# A minibinder against a Sphingomonadales nuclease

The starting design is an 87-residue minibinder that sets its first helix and first strand against a patch of strands and loops on a nuclease from Sphingomonadales. All structures and outcomes described here are computed rather than measured, and real binding may differ.

Target sequence: MLFLMALLAAGPFSCTVTRVHDGDGPLWCSNGIKVRIAGVQAPDFESAAPCHRSDSRRANYICNDAAAARSQQIVERIVLHQTMTCQPMGTSYSRVVARCTLGDGRSLSCAVVTAGAAVRWDRYWRQYRMGECR

Starting design: NNAEKIILILQKVLDKIIKMLKKEGYTVDIHVKFSFKPGANFTEENLEKEILKLAEKAKKEPKATTKIIDKKTGSYIEITLKVKKLN

The two are predicted to dock like this:
């Protein structure tokens, strides 16, 4: 029998955001998934690991507590306690990198860029085939 | 939903193994690609077993890759792992 088929879709998942770490994530979903917002980069808190690098890659990070806090607050206003539909693209360490769509239909990545919380990271924007922001 | 369950299991196993490798003194660079079809099934036990095997392989090679396949659906998880001893 066979026939059978579990017709459950493999692919997108739901994320109801309970916590925002910083402007590019992780976002904690109520289901336990940790989401990194696809294709963007936000300022880091000065205590964060990227800000303590001792090599040339340190210059890739904006290490500023006030900027990180502003970015975090902007993202919180957009997503906290909201439910998004997210398409998983892969992982960054153990966190899923996802293209998420807000309840109003906007791309989450575009929304955070437009709001000034983060900037496009062009290499990853292309890799994840993310369109133009409107 | 099915992808949600698999992602949660994968996140859990990856967290555990990354922490283990860092505690052993390795840097970890890990890249995961996946394709989940309806009915995809991946158990925590099998994922942990396969990723642990990959971790041991990555200690001996500059880059190690594995592809874990759910034969019933053709779904897969492909993991590339590089580790480097800090000292």

Helix 1 supplies much of the interface. Its Ile7 sits in a hydrophobic patch formed by the target's Phe13, Ile33, Pro88 and Val96, while its Glu4, Gln11 and Asp15 make hydrogen bonds along the same face. On strand 1, the binder's Ile30, Val32 and Phe34 lie along the target segment from Pro88 to Tyr93.

## Helix 1 and the loops at the rim

Leu10→Tyr gives a much lower predicted affinity than the starting design. Leu10 belongs to helix 1 and has no persistent contact with the target, and the tyrosine variant cannot be placed on the target with confidence. No lost contact explains this, although the larger ring may be hard to fit beside the interface.

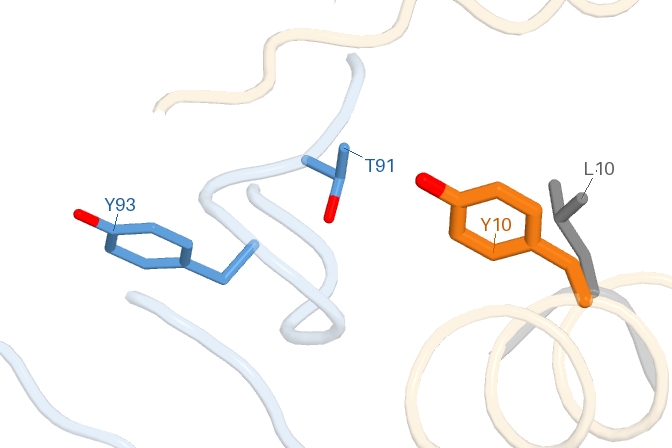
Leu10→Tyr, with the old side chain in gray, the new one in orange and the target's Thr91 and Tyr93 in blue. Dashes in these pictures mark polar contacts in a single prediction; some don't hold up in repeat predictions, and the text doesn't count them.

With Ile7→Pro, predicted affinity is far lower. Isoleucine fills the patch made by the target's Phe13, Ile33, Pro88 and Val96, whereas proline leaves the binder with no reliable placement. Proline has less reach and lacks the backbone NH that a helix uses for hydrogen bonding, so it probably disturbs both the packing and the helix.

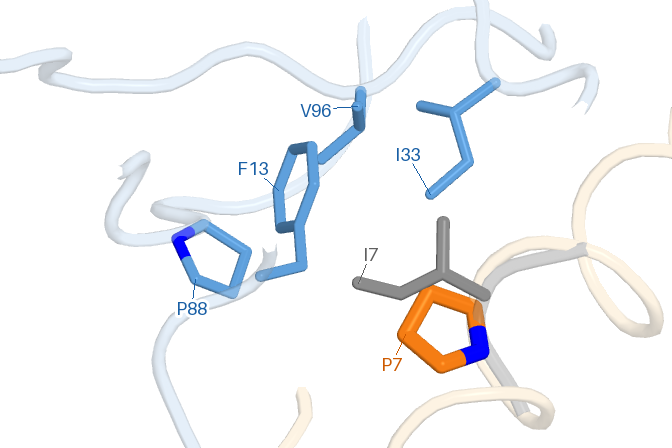
Ile7→Pro, with the variant laid onto the earlier design's pose beside the target's Phe13, Ile33, Pro88 and Val96.

Asn1→Leu leaves predicted affinity about the same and is not kept. At the binder's N-terminus, asparagine hydrogen-bonds to the backbone of the target's Pro12. Leucine finds no lasting partner, while the binder's Phe34 gains a contact with the target's Met89. The terminal hydrogen bond seems to be worth little, as is common at an exposed chain end.

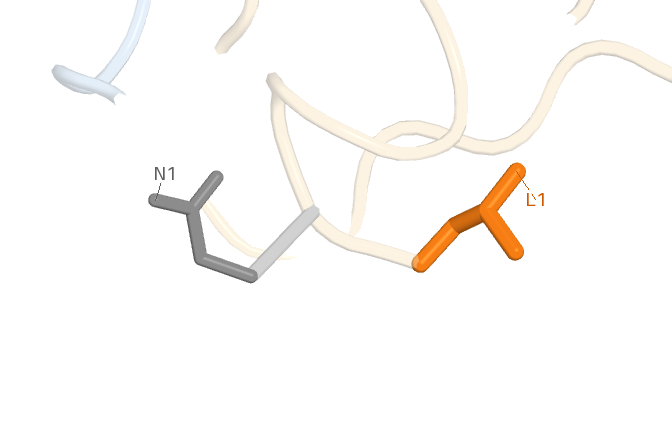
Asn1→Leu, with the old binder laid onto the new pose and no target residue near enough to be drawn.

Predicted affinity is lower for Leu14→Asn. This helix 1 leucine rests against the target's Thr91 and Ser94, and with asparagine the binding arrangement becomes uncertain. A polar amide may be costly to bury here without suitable partners, and asparagine is also a poor helix former.

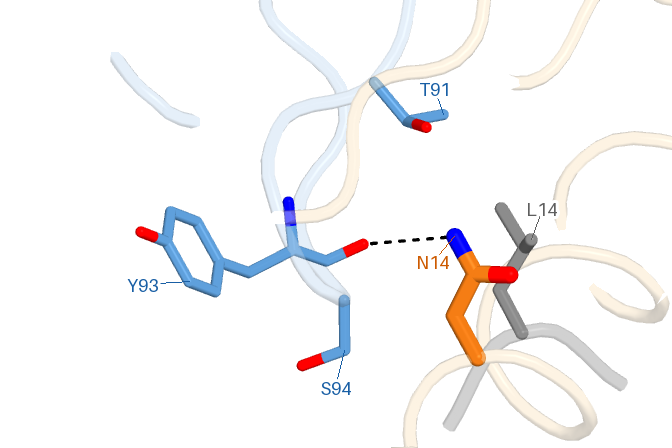
Leu14→Asn beside the target's Thr91, Tyr93 and Ser94.

Ile18→Val lowers predicted affinity sharply. Farther along helix 1, Ile18 leans on the target's Tyr93, and the valine variant has no well-defined position on the target. Valine is only one carbon smaller, which suggests that the extra reach matters, either for meeting the tyrosine or for the binder's own packing.

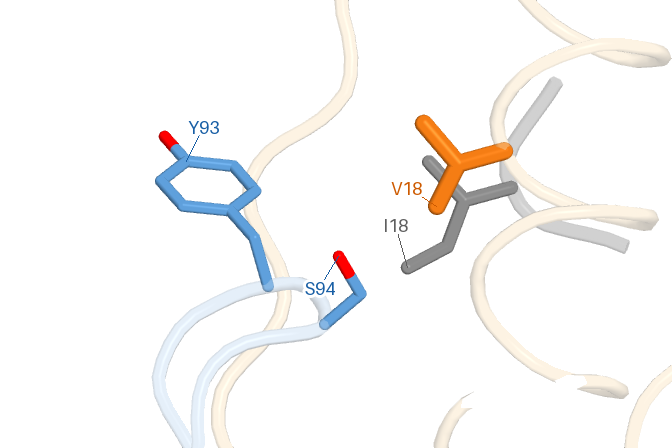
Ile18→Val near the target's Tyr93 and Ser94.

Lys37→Ser makes no appreciable difference to predicted affinity, so lysine stays. The position lies in the loop after strand 1, and neither side chain engages the target consistently. Its charge and length appear to matter little to the interface.

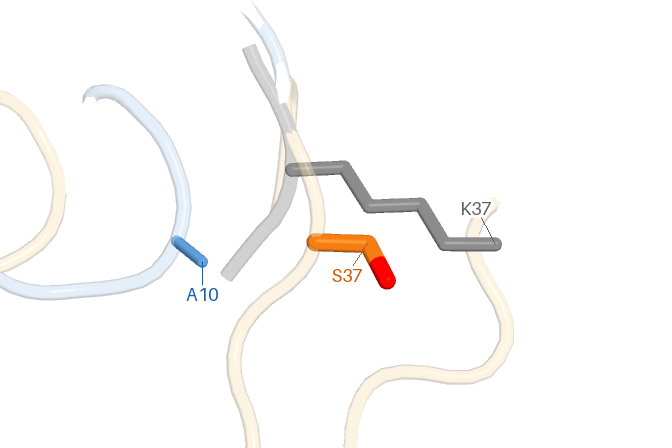
Lys37→Ser, shown with the target's Ala10.

For Leu8→Pro, predicted affinity is much lower. The binder's Leu8 covers the target's Gly32 and Ile33, and no dependable complex emerges once proline replaces it. As at position 7, the likely cost is a distorted helix 1 together with the loss of a hydrophobic contact.

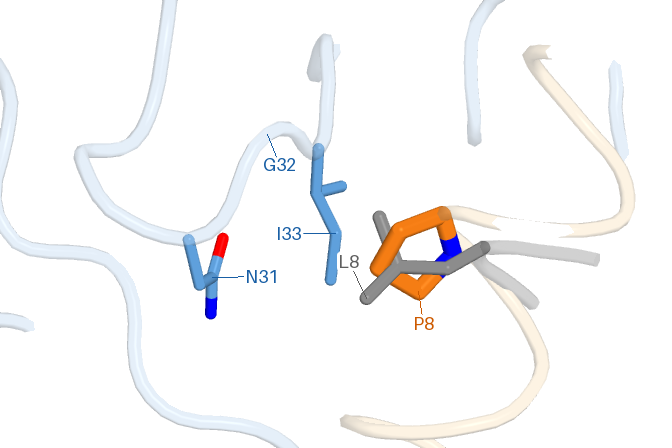
The binder's Leu8→Pro opposite the target's Asn31, Gly32 and Ile33.

The Ile7→Tyr variant has lower predicted affinity. Tyrosine still meets the target's Phe13, Ile33 and Pro88 and adds a hydrogen bond to the backbone of Gly11, but it loses Val96. The binder's Glu4 also shifts its packing from the target's Asn31 to Phe13. The flat ring seems to fit this patch less well than an aliphatic side chain, and the new hydrogen bond does not make up the difference.

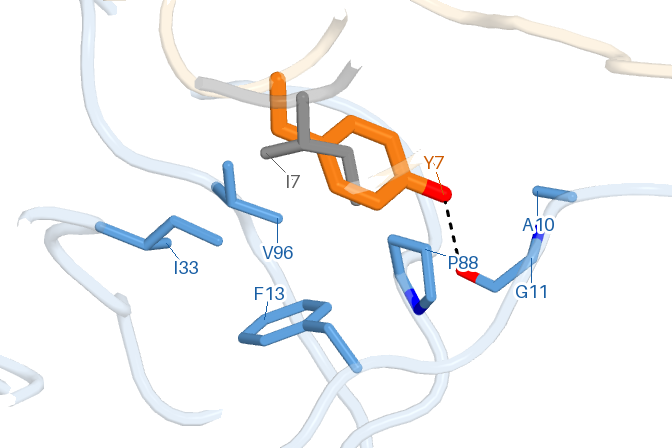
Ile7→Tyr among the target's Gly11, Phe13, Ile33, Pro88 and Val96.

Glu4→Lys brings a large drop in predicted affinity. Near the start of helix 1, glutamate lies against the target's Asn31 and hydrogen-bonds to it, while the lysine variant settles into no clear binding mode. Lysine reverses the charge and cannot accept a hydrogen bond from the asparagine amide, and either change could contribute.

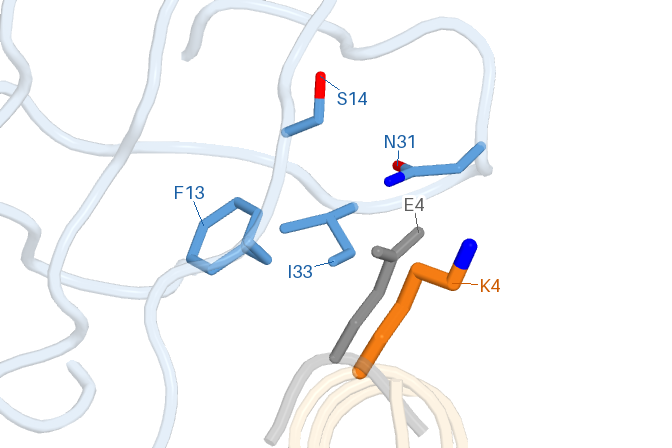
Glu4→Lys with the target's Phe13, Ser14, Asn31 and Ile33.

## Strand 1 opposite the target's Thr91

Val32→Ser gives a much higher predicted affinity, and this variant replaces the starting design as the working design. Valine, on strand 1, only packs against the target's Thr91. With serine, the two residues pair backbone to backbone and also hydrogen-bond through their hydroxyls, to each other and to the opposing main chain. The binder's His31 gains contact with the target's Ser92, and its Phe34 with Thr91. A small polar side chain probably lets the strands draw together while satisfying the threonine's polar groups.

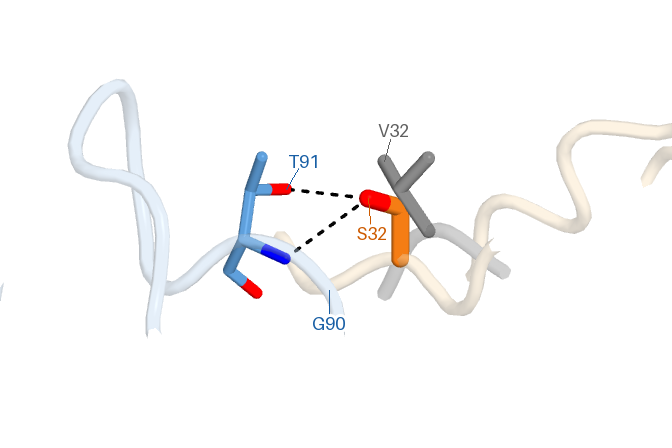
Val32→Ser opposite the target's Gly90 and Thr91.

Against this working design, Ser32→Asn has far lower predicted affinity. Asparagine retains the backbone pairing and a side-chain hydrogen bond with the target's Thr91, and it packs against that residue. However, the bonds between side chain and main chain disappear, as does the contact from the binder's Phe34 to Thr91. Polarity alone is apparently not enough, and serine's short reach may be what suits the site.

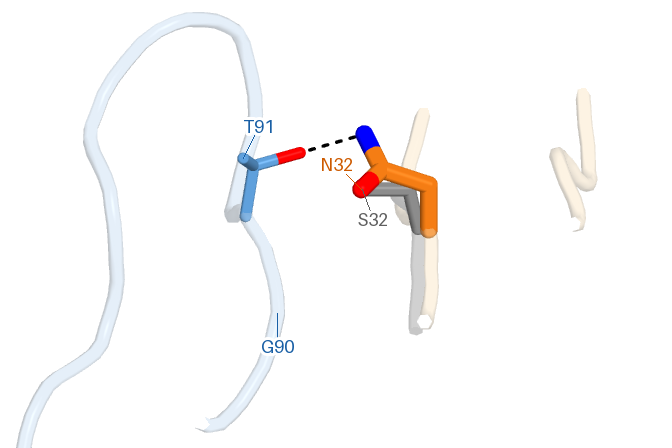
Ser32→Asn beside the target's Gly90 and Thr91.

## Along the face of helix 1

Predicted affinity is higher with Ala3→Thr, which joins Ser32 in the working design. Alanine, at the start of helix 1, touches the target's Gly11. Threonine preserves that contact and adds a hydrogen bond to the glycine's backbone. Glycine leaves its main chain accessible, so a short hydroxyl-bearing partner is a plausible match for this loop.

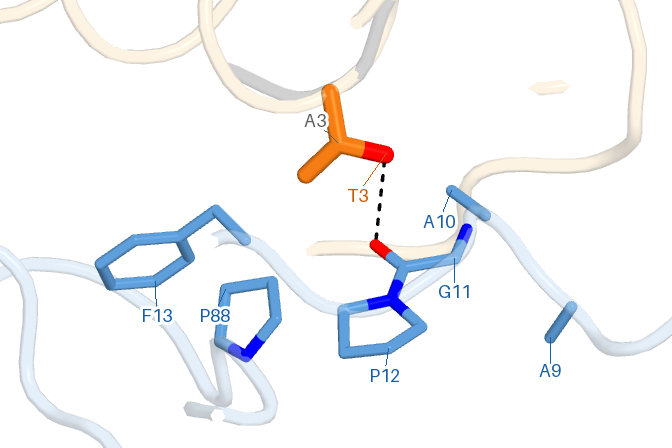
Ala3→Thr with the target's Ala9 to Phe13 stretch and Pro88.

Asp15→Leu leaves predicted affinity essentially unchanged and is not adopted. Aspartate hydrogen-bonds to the target's Ser94, and leucine lies against the same residue instead. Either the two interactions are of similar value or this helix position contributes little.

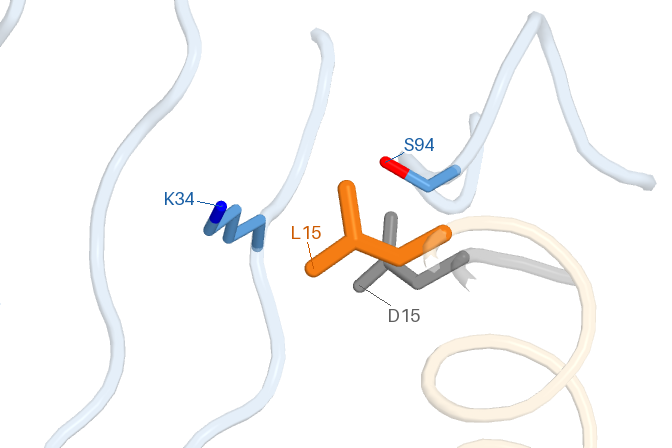
Asp15→Leu near the target's Lys34 and Ser94.

With Leu14→Gly, predicted affinity is about level, and leucine is retained. The leucine contacts with the target's Thr91 and Ser94 shrink to a glancing touch on Ser94, while the binder's Asp29 gains a hydrogen bond to the target's Tyr93. Bulk at position 14 thus seems dispensable in this design. The earlier loss with asparagine may reflect its amide group, or an interface that still lacked Ser32 and Thr3, and these variants cannot separate the two explanations.

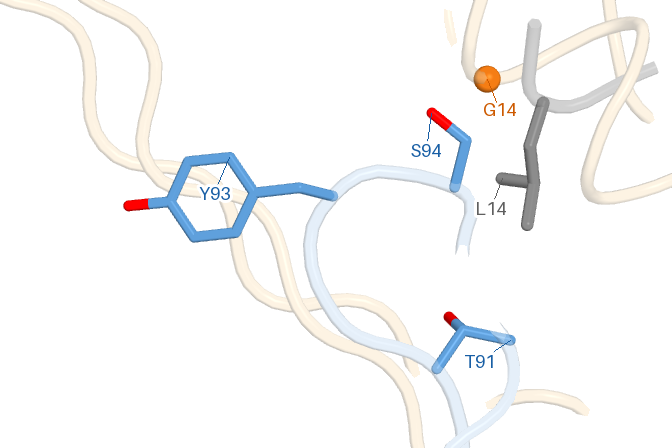
Leu14→Gly with the target's Thr91, Tyr93 and Ser94.

## The strand pairing, the hydrophobic patch and the adjoining loop

Ser32→Gln makes predicted affinity much lower. Like asparagine, glutamine keeps the backbone pairing and a side-chain bond with the target's Thr91 but gives up the links between side chain and main chain at that residue. It reaches the backbone of the target's Tyr93 instead. Elsewhere, the binder's Gln11 and Phe34 pick up the target's Ile33 and Ala9 respectively, and its Leu14 loses Thr91. The added contacts do not appear to replace serine's close fit.

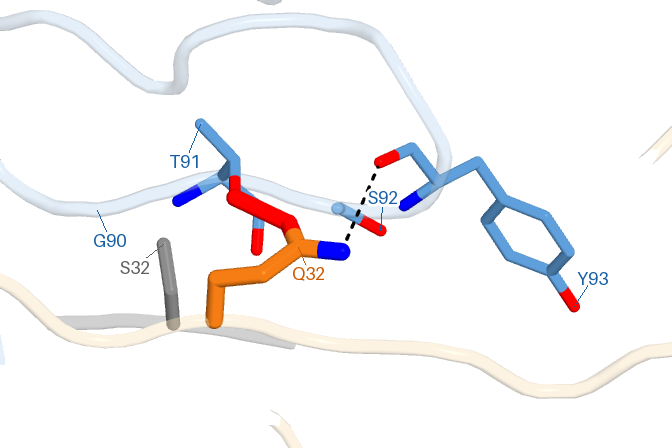
Ser32→Gln alongside the target's Gly90, Thr91, Ser92 and Tyr93.

Predicted affinity holds steady for Ile7→Met, and the working design keeps isoleucine. Methionine stays in contact with the target's Ile33 and Val96 but not with Phe13 or Pro88. Set beside proline and tyrosine, both tried in the starting design, this suggests that the patch accepts a helix-compatible aliphatic side chain even when it is less fully covered.

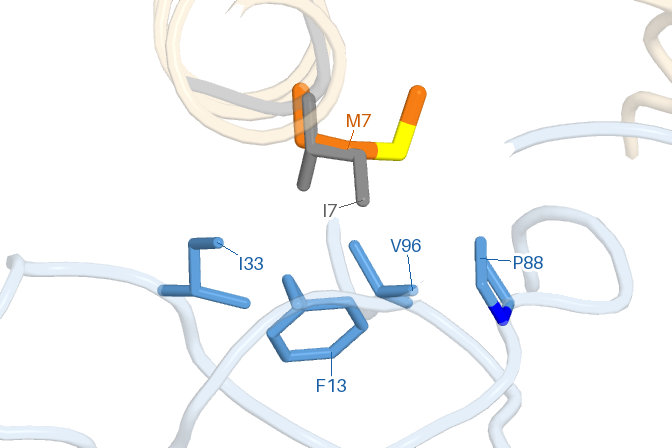
Ile7→Met among the target's Phe13, Ile33, Pro88 and Val96.

Pro38→Val yields much the same predicted affinity and is not carried forward. Proline, in the loop after strand 1, has no regular target partner, whereas valine rests against the target's Leu8 and pairs with its backbone. At the same time, the binder's Thr3 and Phe36 lose their packing with the target's Gly11 and Ala10 respectively. The gains and losses may simply cancel.

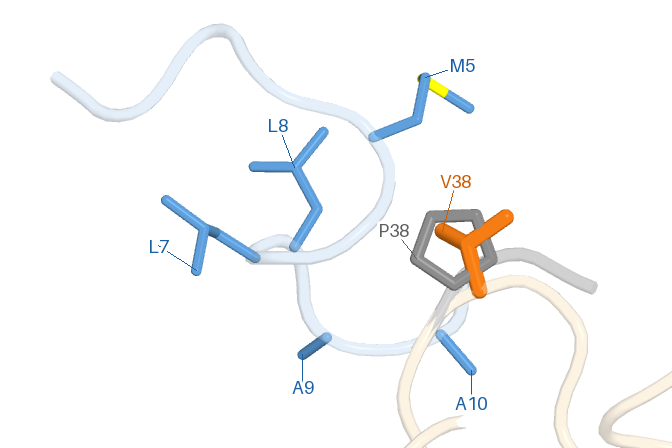
Pro38→Val with the target's Met5, Leu7, Leu8, Ala9 and Ala10.

Lys33→Pro is neutral for predicted affinity, so lysine remains. Either residue at this strand 1 position only grazes the target's Met89 and Gly90. The binder's Ser32 loses its bond to the backbone of the target's Thr91, while its Leu10 gains a contact with Thr91 and its Asp29 a hydrogen bond to the target's Tyr93. These may offset the loss, and proline seems easier to accommodate here than within helix 1.

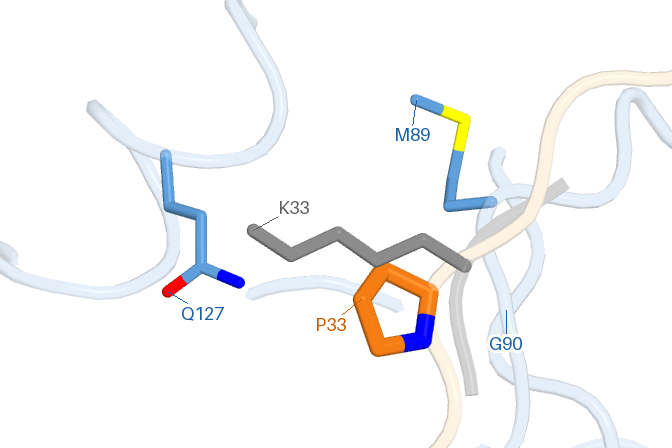
Lys33→Pro near the target's Met89, Gly90 and Gln127.

## The whole interface

The best design overall is Ala3→Thr + Val32→Ser. Its predicted affinity is much higher than that of the starting design, and its interface is modelled with confidence. Strand 1 pairs with the target's backbone from Ser32 to Thr91 and from Ile30 to Tyr93.

Final design: NNTEKIILILQKVLDKIIKMLKKEGYTVDIHSKFSFKPGANFTEENLEKEILKLAEKAKKEPKATTKIIDKKTGSYIEITLKVKKLN

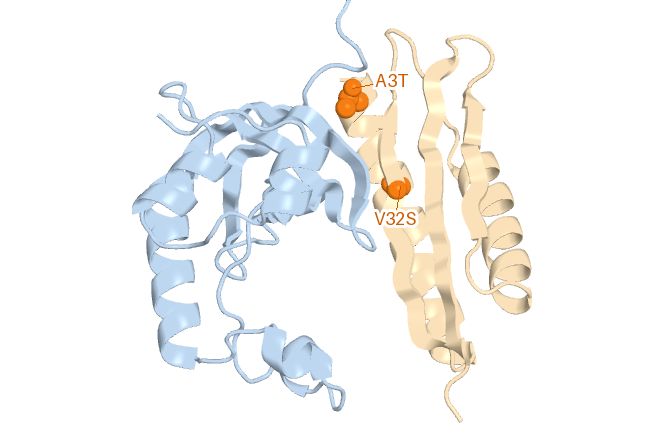
The final complex, with the target in pale blue, the binder in pale orange and the side chains from Ala3→Thr + Val32→Ser as orange spheres.

The predictions favor a binder that covers the target's hydrophobic patch with an intact helix and pairs a strand with the segment around the target's Thr91. The clearest preference is for serine at binder position 32, over both valine and the longer amides. Threonine at position 3 adds a smaller benefit, apparently through the backbone of the target's Gly11. Along the helix, the favored side chains are an aliphatic isoleucine or methionine at 7, leucine over proline at 8, glutamate over lysine at 4 and isoleucine over valine at 18. The binder's Gln11, Ile30 and Phe34 also sit in the interface, but no variant tests them.

Binder positions 1, 15, 33, 37 and 38 tolerate the mutations tried, and position 14 accepts glycine in a design that has Ser32 and Thr3. The predictions argue against proline in the contacting turns of helix 1, tyrosine at 7 or 10, and asparagine at 14. New contacts alone do not reliably raise predicted affinity against this target, and the favored mutations are those that add short, well-placed hydroxyls while preserving the surrounding packing.